# Recognition of UPF0102 protein Ssed_4252 by a helical minibinder

The binder covered a surface of the bacterial UPF0102 protein Ssed_4252 that consisted mostly of loops, with smaller contributions from strands and helical residues. This surface offered hydrophobic side chains, accessible backbone groups and a few charges.

Target sequence: MMDNNEPISAEHGQAGENLAMNYLLEQGLTFIERNVRFKFGEIDLVMKNGKEWIFVEVKYRSKSQYGGAINALSSGQIKRLRRAAEHYMQLNNIDAICRFDLIAVDAGQIQWLPNAF

Starting sequence of the 86-residue binder: MISEKEFIGKVQKLYNEYSAKGREVVEKYSPDEAEKRLKEVEREFNAKLEAIAAQADPSYADRYTKNNYDPIEMLLRQLLRLKRKQ

The two are predicted to dock like this:
């Protein structure tokens, strides 16, 4: 049994990622990869819009979280995401513009924050 | 106070405006001159972002104005990097 690293169950996290991915596909983005993991960080979804690479963090909100979806990310999480994305681009020889989007999932509702960080 | 949705819209519009300014700079100037001008683009963006944030509730606006992350800086750095490879 692994140590607790998630404030939400794995079932909620995976369901939230599926909703986020489907929403972004409906918005015209292209899916590339999901659950990219490195020792120093991870990326929930890797998407593209044209030539622009989009690294997406998906957060599953509970009713007890106030102050908007954007406040769900700590500075530490942001740094790990940026580092993971930089490494991902290096490994895949991607020499292009990238951005970081946030998707918050609350009771099946999607809030998409482009360029959130 | 503007709503969170309205705030996010204004920030996205500002970001798009200043990303266009950054792209113009790297098209028009040498890498060293572009670097200097991109710092000005970033400074102007941040000043205008602060003005928008003053109309908003800190509960959602502070994330954009506190020193945890700056997406315009990320974009401008990437633009300069691509310019220097040309």

In the starting model, the binder's first helix lay against target Leu113 and Asn115. Its third helix supplied most of the interface, reaching from target Ile70 past Phe117 and Phe100 to Ile97 and Asp95. All structures, and all judgments of whether a substitution strengthened, weakened or preserved binding, were computed rather than measured.

## 1. Tyr69→Lys

Tyr69→Lys, in the binder's third helix, was predicted to improve binding over the starting design. The tyrosine had rested against target Ala116, whereas the lysine found no lasting partner. Binder Arg63 gained a hydrogen bond to the backbone of target Leu73, and binder Ser59 lost its backbone bond to target Asn71. The benefit may therefore have been indirect. This variant became the best design so far.

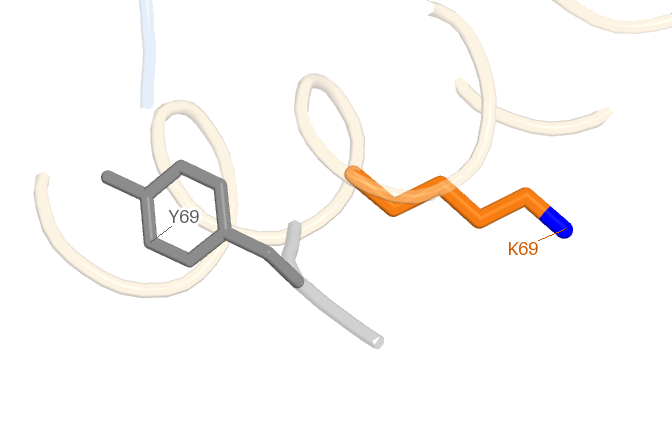
Tyr69→Lys is shown with the old binder laid onto the new pose, the old side chain gray and the new one orange; target residues, blue in close-ups, are too distant to appear. These views use one predicted model apiece and draw its polar contacts as dashes; the discussion ignores those that don't recur across predictions.

## 2. Pro71→Val

With Pro71→Val in the third helix, the binder scored far below the best design so far. Both side chains touched target Asn115 and Phe117. Binder Tyr15 lost its hydrogen bond to Asn115, while new contacts appeared elsewhere, including binder Ile8 against target Ile70. These mixed changes did not explain so large a drop, and proline was retained.

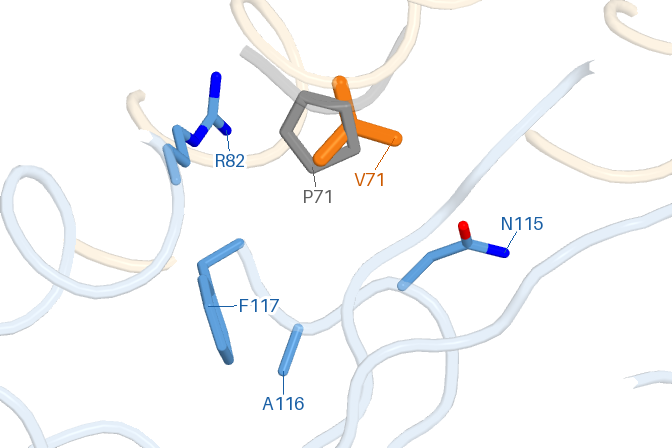
Pro71→Val is shown beside target Arg82, Asn115, Ala116 and Phe117.

## 3. Met74→Trp

The third-helix substitution Met74→Trp was predicted to impair binding severely. Methionine had fitted against the target strand residues Cys98 and Phe100, but with tryptophan the binder could not be placed reliably. A rigid indole was probably too bulky for a space that suited a slender, flexible chain.

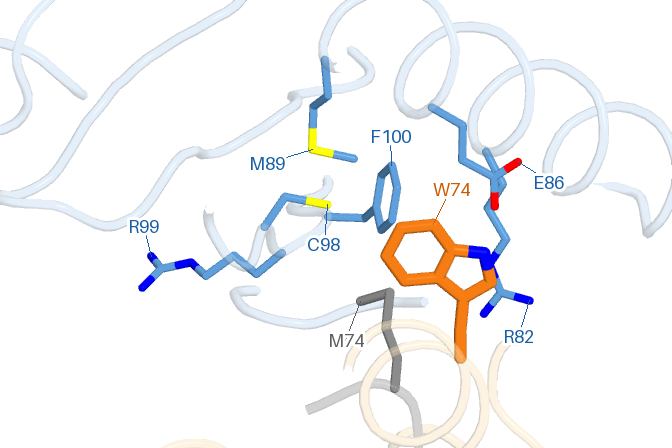
Met74→Trp appears among target residues including Arg82, Met89, Cys98 and Phe100.

## 4. Tyr15→Gln

Tyr15→Gln, in the first helix, gave a much poorer predicted binder. Tyrosine had both lain against target Asn115 and hydrogen-bonded to it. Glutamine bonded to that residue's backbone but lost the packing, which suggested that a polar link could not replace the broad face of the ring.

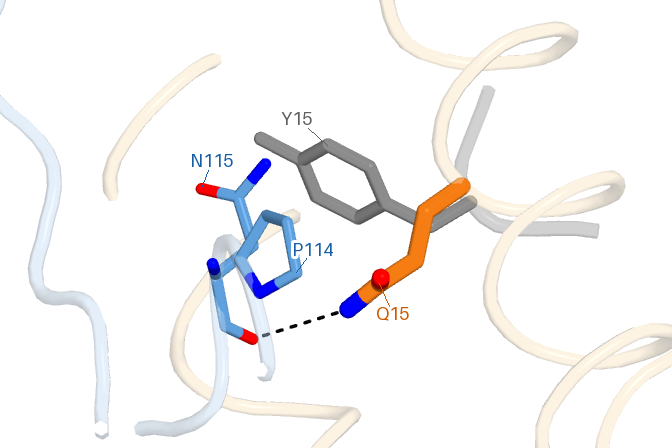
Tyr15→Gln is drawn with target Pro114 and Asn115.

## 5. Gln12→Met

Gln12→Met, also in the first helix, was expected to reduce affinity sharply. Glutamine had only grazed target Leu113 and Pro114, while methionine settled against Pro114. The closer hydrophobic contact offered no clear reason for the loss, and glutamine stayed.

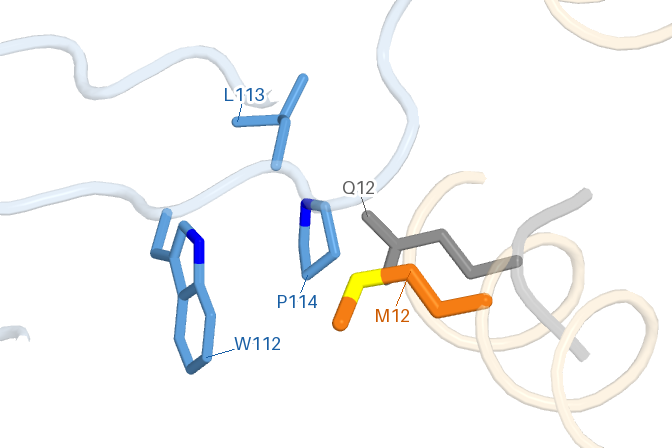
Gln12→Met is shown near target Trp112, Leu113 and Pro114.

## 6. Tyr15→Leu

The Tyr15→Leu variant scored far below the best design so far. Leucine kept contact with target Asn115 but could not supply the hydrogen bond, and a new contact between binder Glu4 and target Gly67 did not compensate. Together with the glutamine variant, this suggested that tyrosine's combination of reach, flat surface and polar tip suited the site.

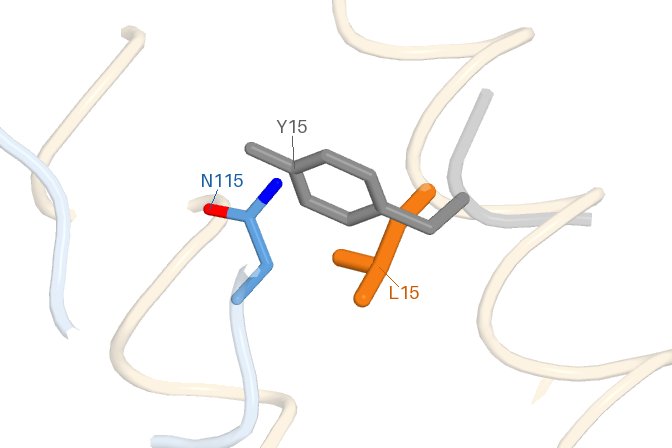
Tyr15→Leu appears next to target Asn115.

## 7. Glu4→Tyr

Near the start of the first helix, Glu4→Tyr was predicted to diminish binding greatly. Glutamate had hydrogen-bonded to the backbone of target Gly67. Tyrosine instead covered target Gly68 and Ile70 and bonded to the backbone of Ala69 and Ile70, while binder Lys69 reached target Arg82. The richer contacts did not account for the result, and the substitution was dropped.

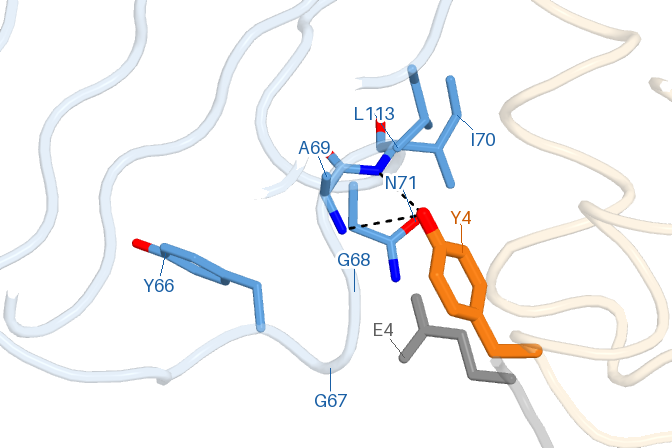
Glu4→Tyr is drawn with target Tyr66 through Asn71 and Leu113.

## 8. Gln78→Tyr

Gln78→Tyr, in the third helix, produced a far poorer predicted binder. Glutamine had lain along target Ile97 and hydrogen-bonded to the backbone of Cys98; the variant yielded no dependable binding arrangement. A narrow amide can pair with exposed strand backbone, a geometry that the larger ring probably could not reproduce.

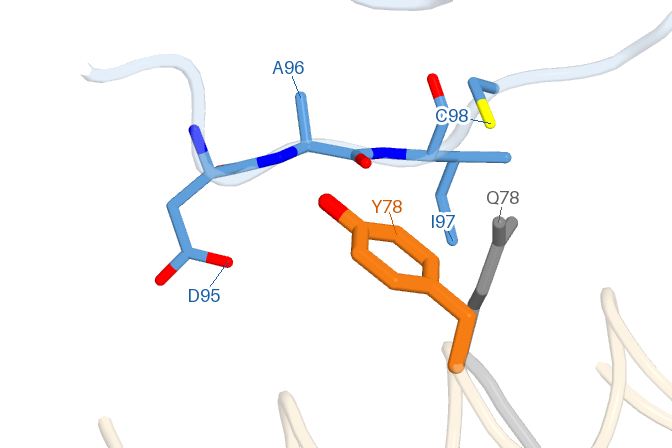
Gln78→Tyr is shown with target Asp95 through Cys98, the variant laid onto the earlier design's pose.

## 9. Ser59→Glu and Asn68→Gln

Together, the third-helix substitutions Ser59→Glu and Asn68→Gln were expected to enhance affinity. Binder position 59 remained at the fringe, near target Asn71. Asn68 had only brushed target Asn115 and Ala116, whereas glutamine, longer by one methylene, hydrogen-bonded to their backbone. Binder Glu4, Ile8 and Tyr60 also closed around target Ile70.

The added reach of glutamine was a plausible explanation, but neither substitution was tested alone. Both were carried into the new best design so far.

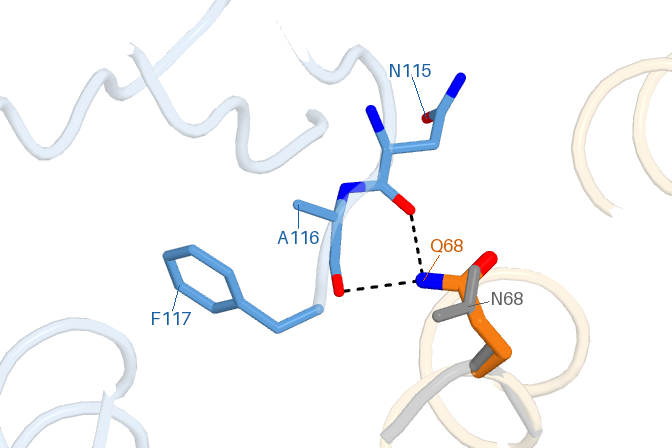
Asn68→Gln appears beside target Asn115, Ala116 and Phe117.

## 10. Tyr18→Ser and Arg63→Gly

Combining Tyr18→Ser in the first helix with Arg63→Gly in the third was predicted to leave binding about the same. Neither residue at binder position 18 engaged the target steadily. Arginine had bonded to the backbone of target Asn71 and Leu73, while glycine bonded to Asn71 through its own backbone. Binder Tyr60 left target Ile70, but binder Glu59 and Asn67 gained contacts with target Asn71 and Phe117, respectively. Gains may have balanced losses, and the pair was not kept.

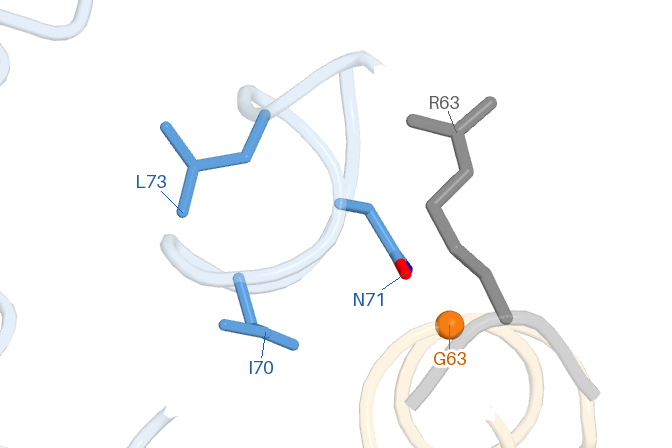
Arg63→Gly is drawn with target Ile70, Asn71 and Leu73.

## 11. Asp70→Asn

Asp70→Asn, in the binder's third helix, was predicted to impair binding. Both side chains made only glancing contact with target Arg82. Because the substitution preserved size but removed a negative charge, it may have cost an electrostatic attraction to that arginine, which would not require close contact.

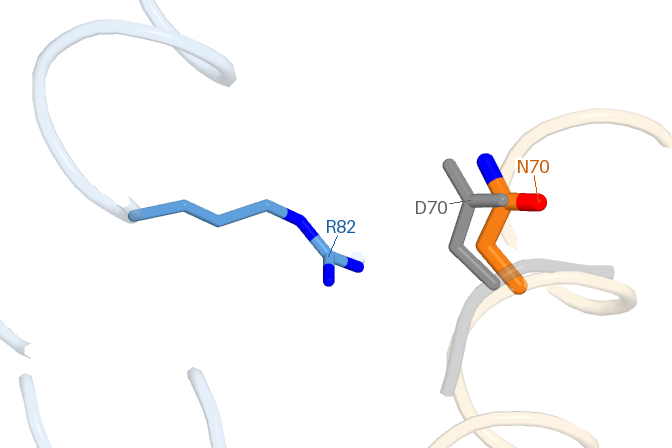
Asp70→Asn is shown near target Arg82.

## 12. Lys21→Arg

The first-helix variant Lys21→Arg scored about level with the best design so far. Neither side chain held a contact with the target, and the positive charge was conserved, so the interface presumably felt little difference. Lysine remained.

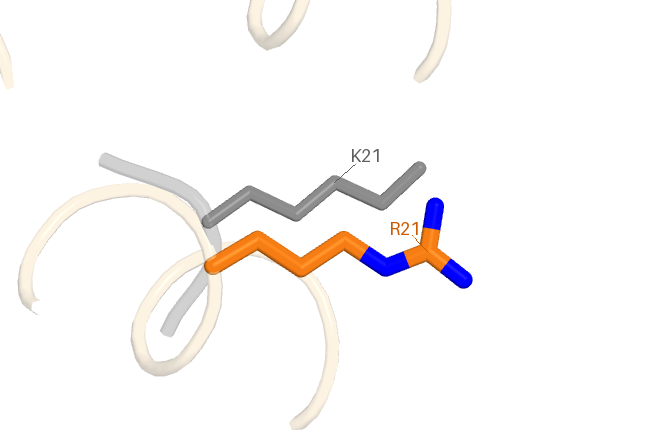
Lys21→Arg appears with no target residue close enough to be drawn.

## 13. Pro71→Val

Made in the binder that now carried Glu59 and Gln68, Pro71→Val was predicted to boost binding. Valine, like proline, sat against target Asn115 and Phe117. Binder Leu82 gained contact with target Ala96, although binder Met74 left target Cys98, and the hydrogen bonds from binder Tyr15 to target Asn115 and from binder Gln68 to target Ala116 disappeared.

The same substitution had scored very poorly in variant 2, so its effect evidently depended on the surrounding sequence. Nearby Gln68 may have changed how this part of the helix was seated, but the contacts did not settle the matter. Valine joined the best design so far.

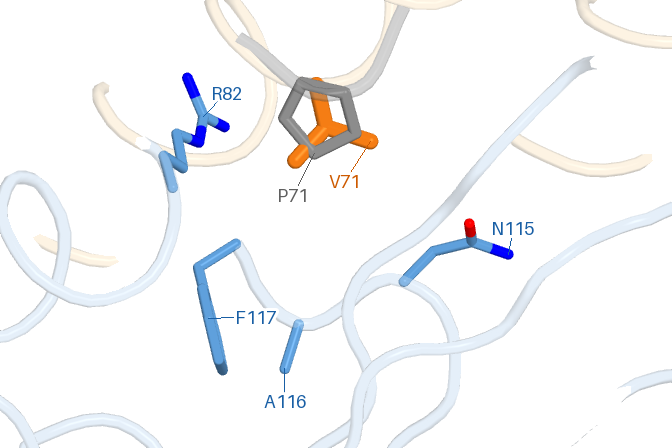
Pro71→Val is drawn among target Arg82, Asn115, Ala116 and Phe117.

## 14. Leu82→Lys

Toward the end of the third helix, Leu82→Lys was expected to reduce affinity substantially. Leucine had covered the target loop formed by Asp95, Ala96 and Ile97. Lysine made no persistent contact, even with the acidic Asp95 nearby. This position appeared to need a nonpolar surface more than a complementary charge.

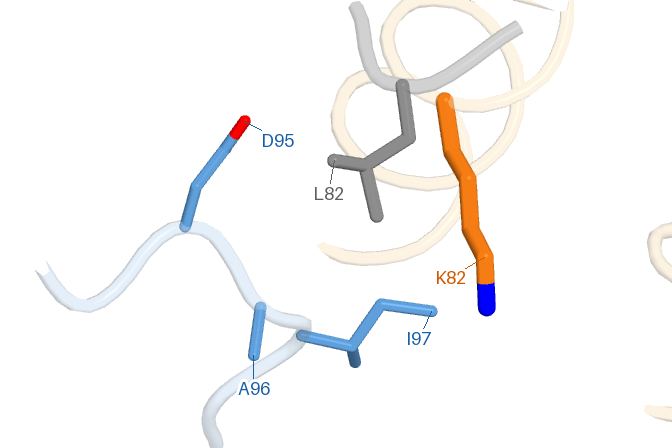
Leu82→Lys is shown beside target Asp95, Ala96 and Ile97.

## 15. Arg63→Glu and Arg81→Tyr

The third-helix pair Arg63→Glu and Arg81→Tyr made a much poorer predicted binder. Glu63 lost arginine's bond to the backbone of target Leu73 and only skimmed Asn71. Tyr81 replaced a salt bridge to target Asp95 with a hydrogen bond, and binder Ile8 lost contact with target Leu113. The shift toward negative charge may have mattered, but this variant alone could not separate the substitutions.

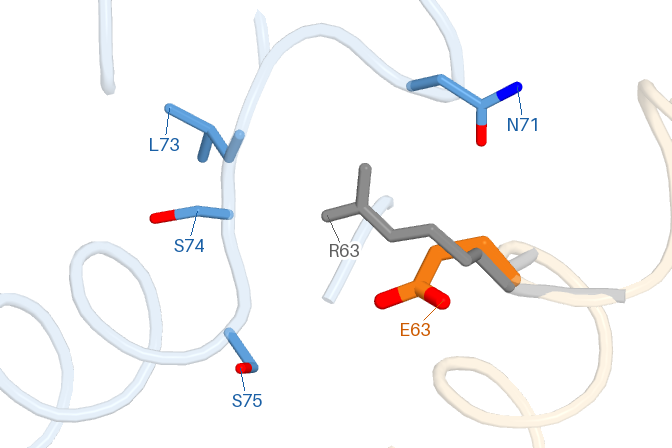
Arg63→Glu appears with target Asn71, Leu73, Ser74 and Ser75.

## 16. Arg63→Asn

Arg63→Asn was predicted to preserve binding. The shorter, neutral side chain gave up the hydrogen bond to the backbone of target Leu73 and found no stable replacement. That bond therefore seemed to contribute little, perhaps because water could satisfy the same groups. The best design so far kept arginine.

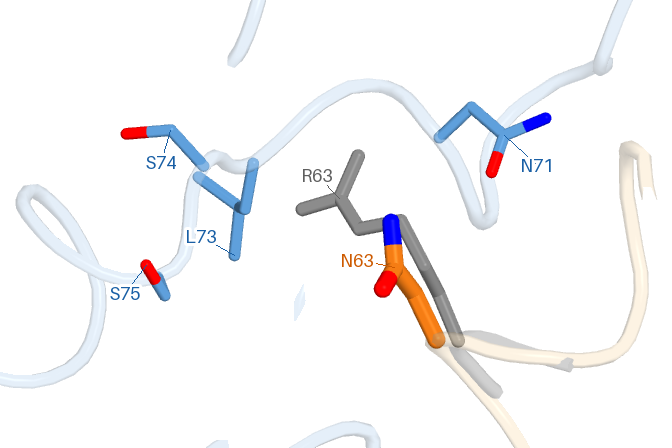
Arg63→Asn is drawn near target Asn71, Leu73, Ser74 and Ser75.

## 17. Arg63→Phe

With Arg63→Phe, the binder scored on a par with the best design so far. The ring exchanged the hydrogen bond for packing against target Leu73, Ser74, Ser75 and Ile78. The position thus appeared to tolerate quite different side chains without rewarding added contact, and phenylalanine was not adopted.

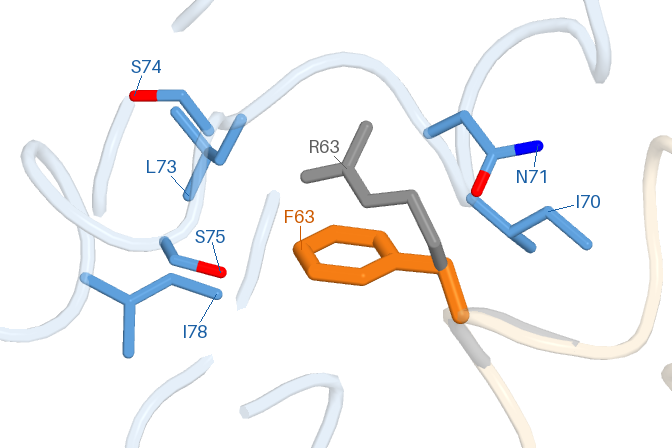
Arg63→Phe is shown among target residues including Leu73, Ser74, Ser75 and Ile78.

## 18. Val71→Tyr

Val71→Tyr was predicted to diminish binding markedly. Tyrosine retained contact with target Asn115 and Phe117, reached Arg99, and bonded to the backbone of Phe100 and Phe117. Binder Glu4 also gained contacts along target Gly68 to Ile70. Farther along the third helix, however, Met74 lost target Phe100, Gln78 lost its bond to target Cys98, and Leu82 lost target Asp95. The large ring may have wedged this stretch of helix away from the target.

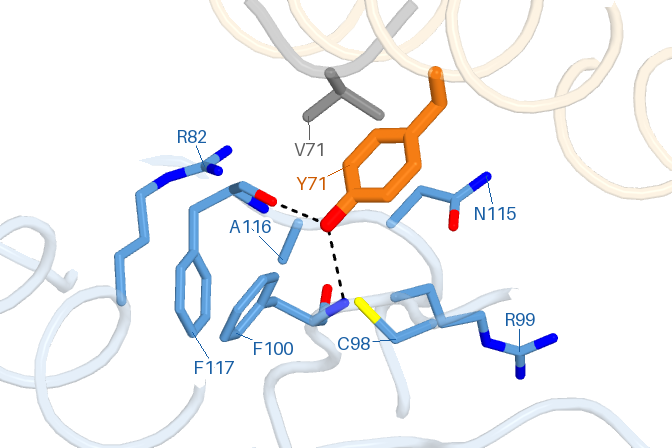
Val71→Tyr appears among target residues including Arg99, Phe100, Asn115 and Phe117.

## 19. Arg81→Tyr

On its own, Arg81→Tyr was expected to leave affinity essentially unchanged. A hydrogen bond to target Asp95 apparently stood in for the salt bridge, and arginine was retained. By inference, the large loss in variant 15 arose from Glu63 or from the combination of substitutions.

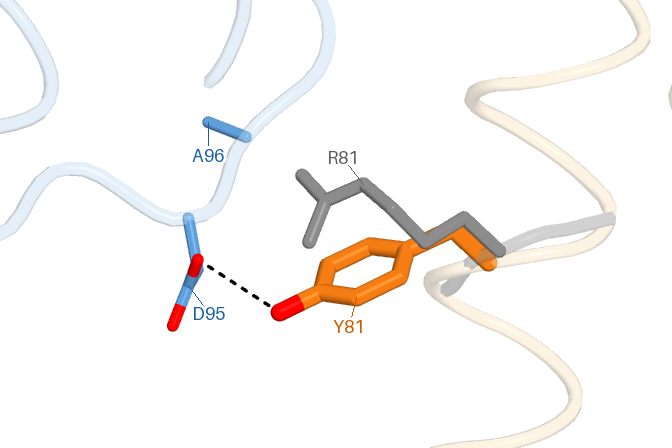
Arg81→Tyr is drawn beside target Asp95 and Ala96.

## The resulting design

Variant 13 was the best design overall and a far better predicted binder than the start. It carried Ser59→Glu, Asn68→Gln, Tyr69→Lys and Pro71→Val, all in the third helix, and its interface was modelled with confidence.

Final sequence: MISEKEFIGKVQKLYNEYSAKGREVVEKYSPDEAEKRLKEVEREFNAKLEAIAAQADPEYADRYTKNQKDVIEMLLRQLLRLKRKQ

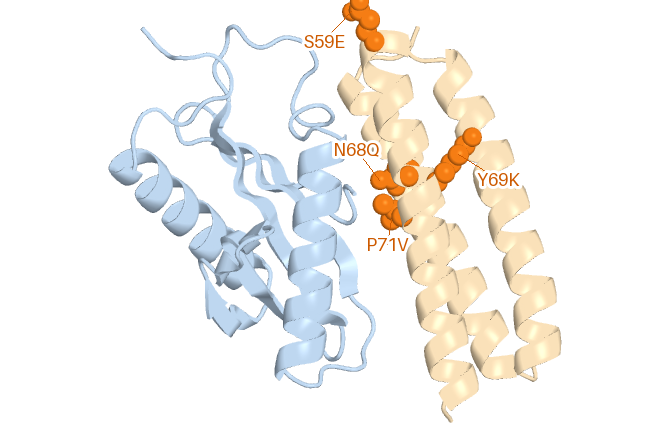
The final complex is shown with the target pale blue, the binder pale orange and the side chains that differ from the start as orange spheres.

## What this target wants from a binder

The predictions favored a closely fitted third helix: compact Val71 against target Asn115 and Phe117, flexible Met74 against target Phe100, the Gln78 amide at the backbone of target Cys98, and nonpolar Leu82 over target Asp95 to Ile97. Valine was preferred to proline only once Glu59 and Gln68 were present, the latter reaching the backbone of target Asn115. Lysine was favored over tyrosine at binder position 69, and aspartate over asparagine at position 70, near target Arg82.

On the first helix, the predictions favored aromatic Tyr15 beside target Asn115 and the polar residues Glu4 and Gln12. Binder Glu4, Phe7, Ile8, Tyr60 and Tyr64 surrounded target Ile70, although most of that cluster went untested. Binder position 63 accepted arginine, asparagine or phenylalanine, and position 81 accepted arginine or tyrosine as a partner for target Asp95.

The substitutions to avoid, by these predictions, were large aromatics at binder positions 4, 71, 74 and 78, methionine at 12, smaller replacements for Tyr15, lysine at 82, and Glu63 combined with Tyr81. Side chains that preserved the fit of the whole interface generally fared better than those that merely added local contacts.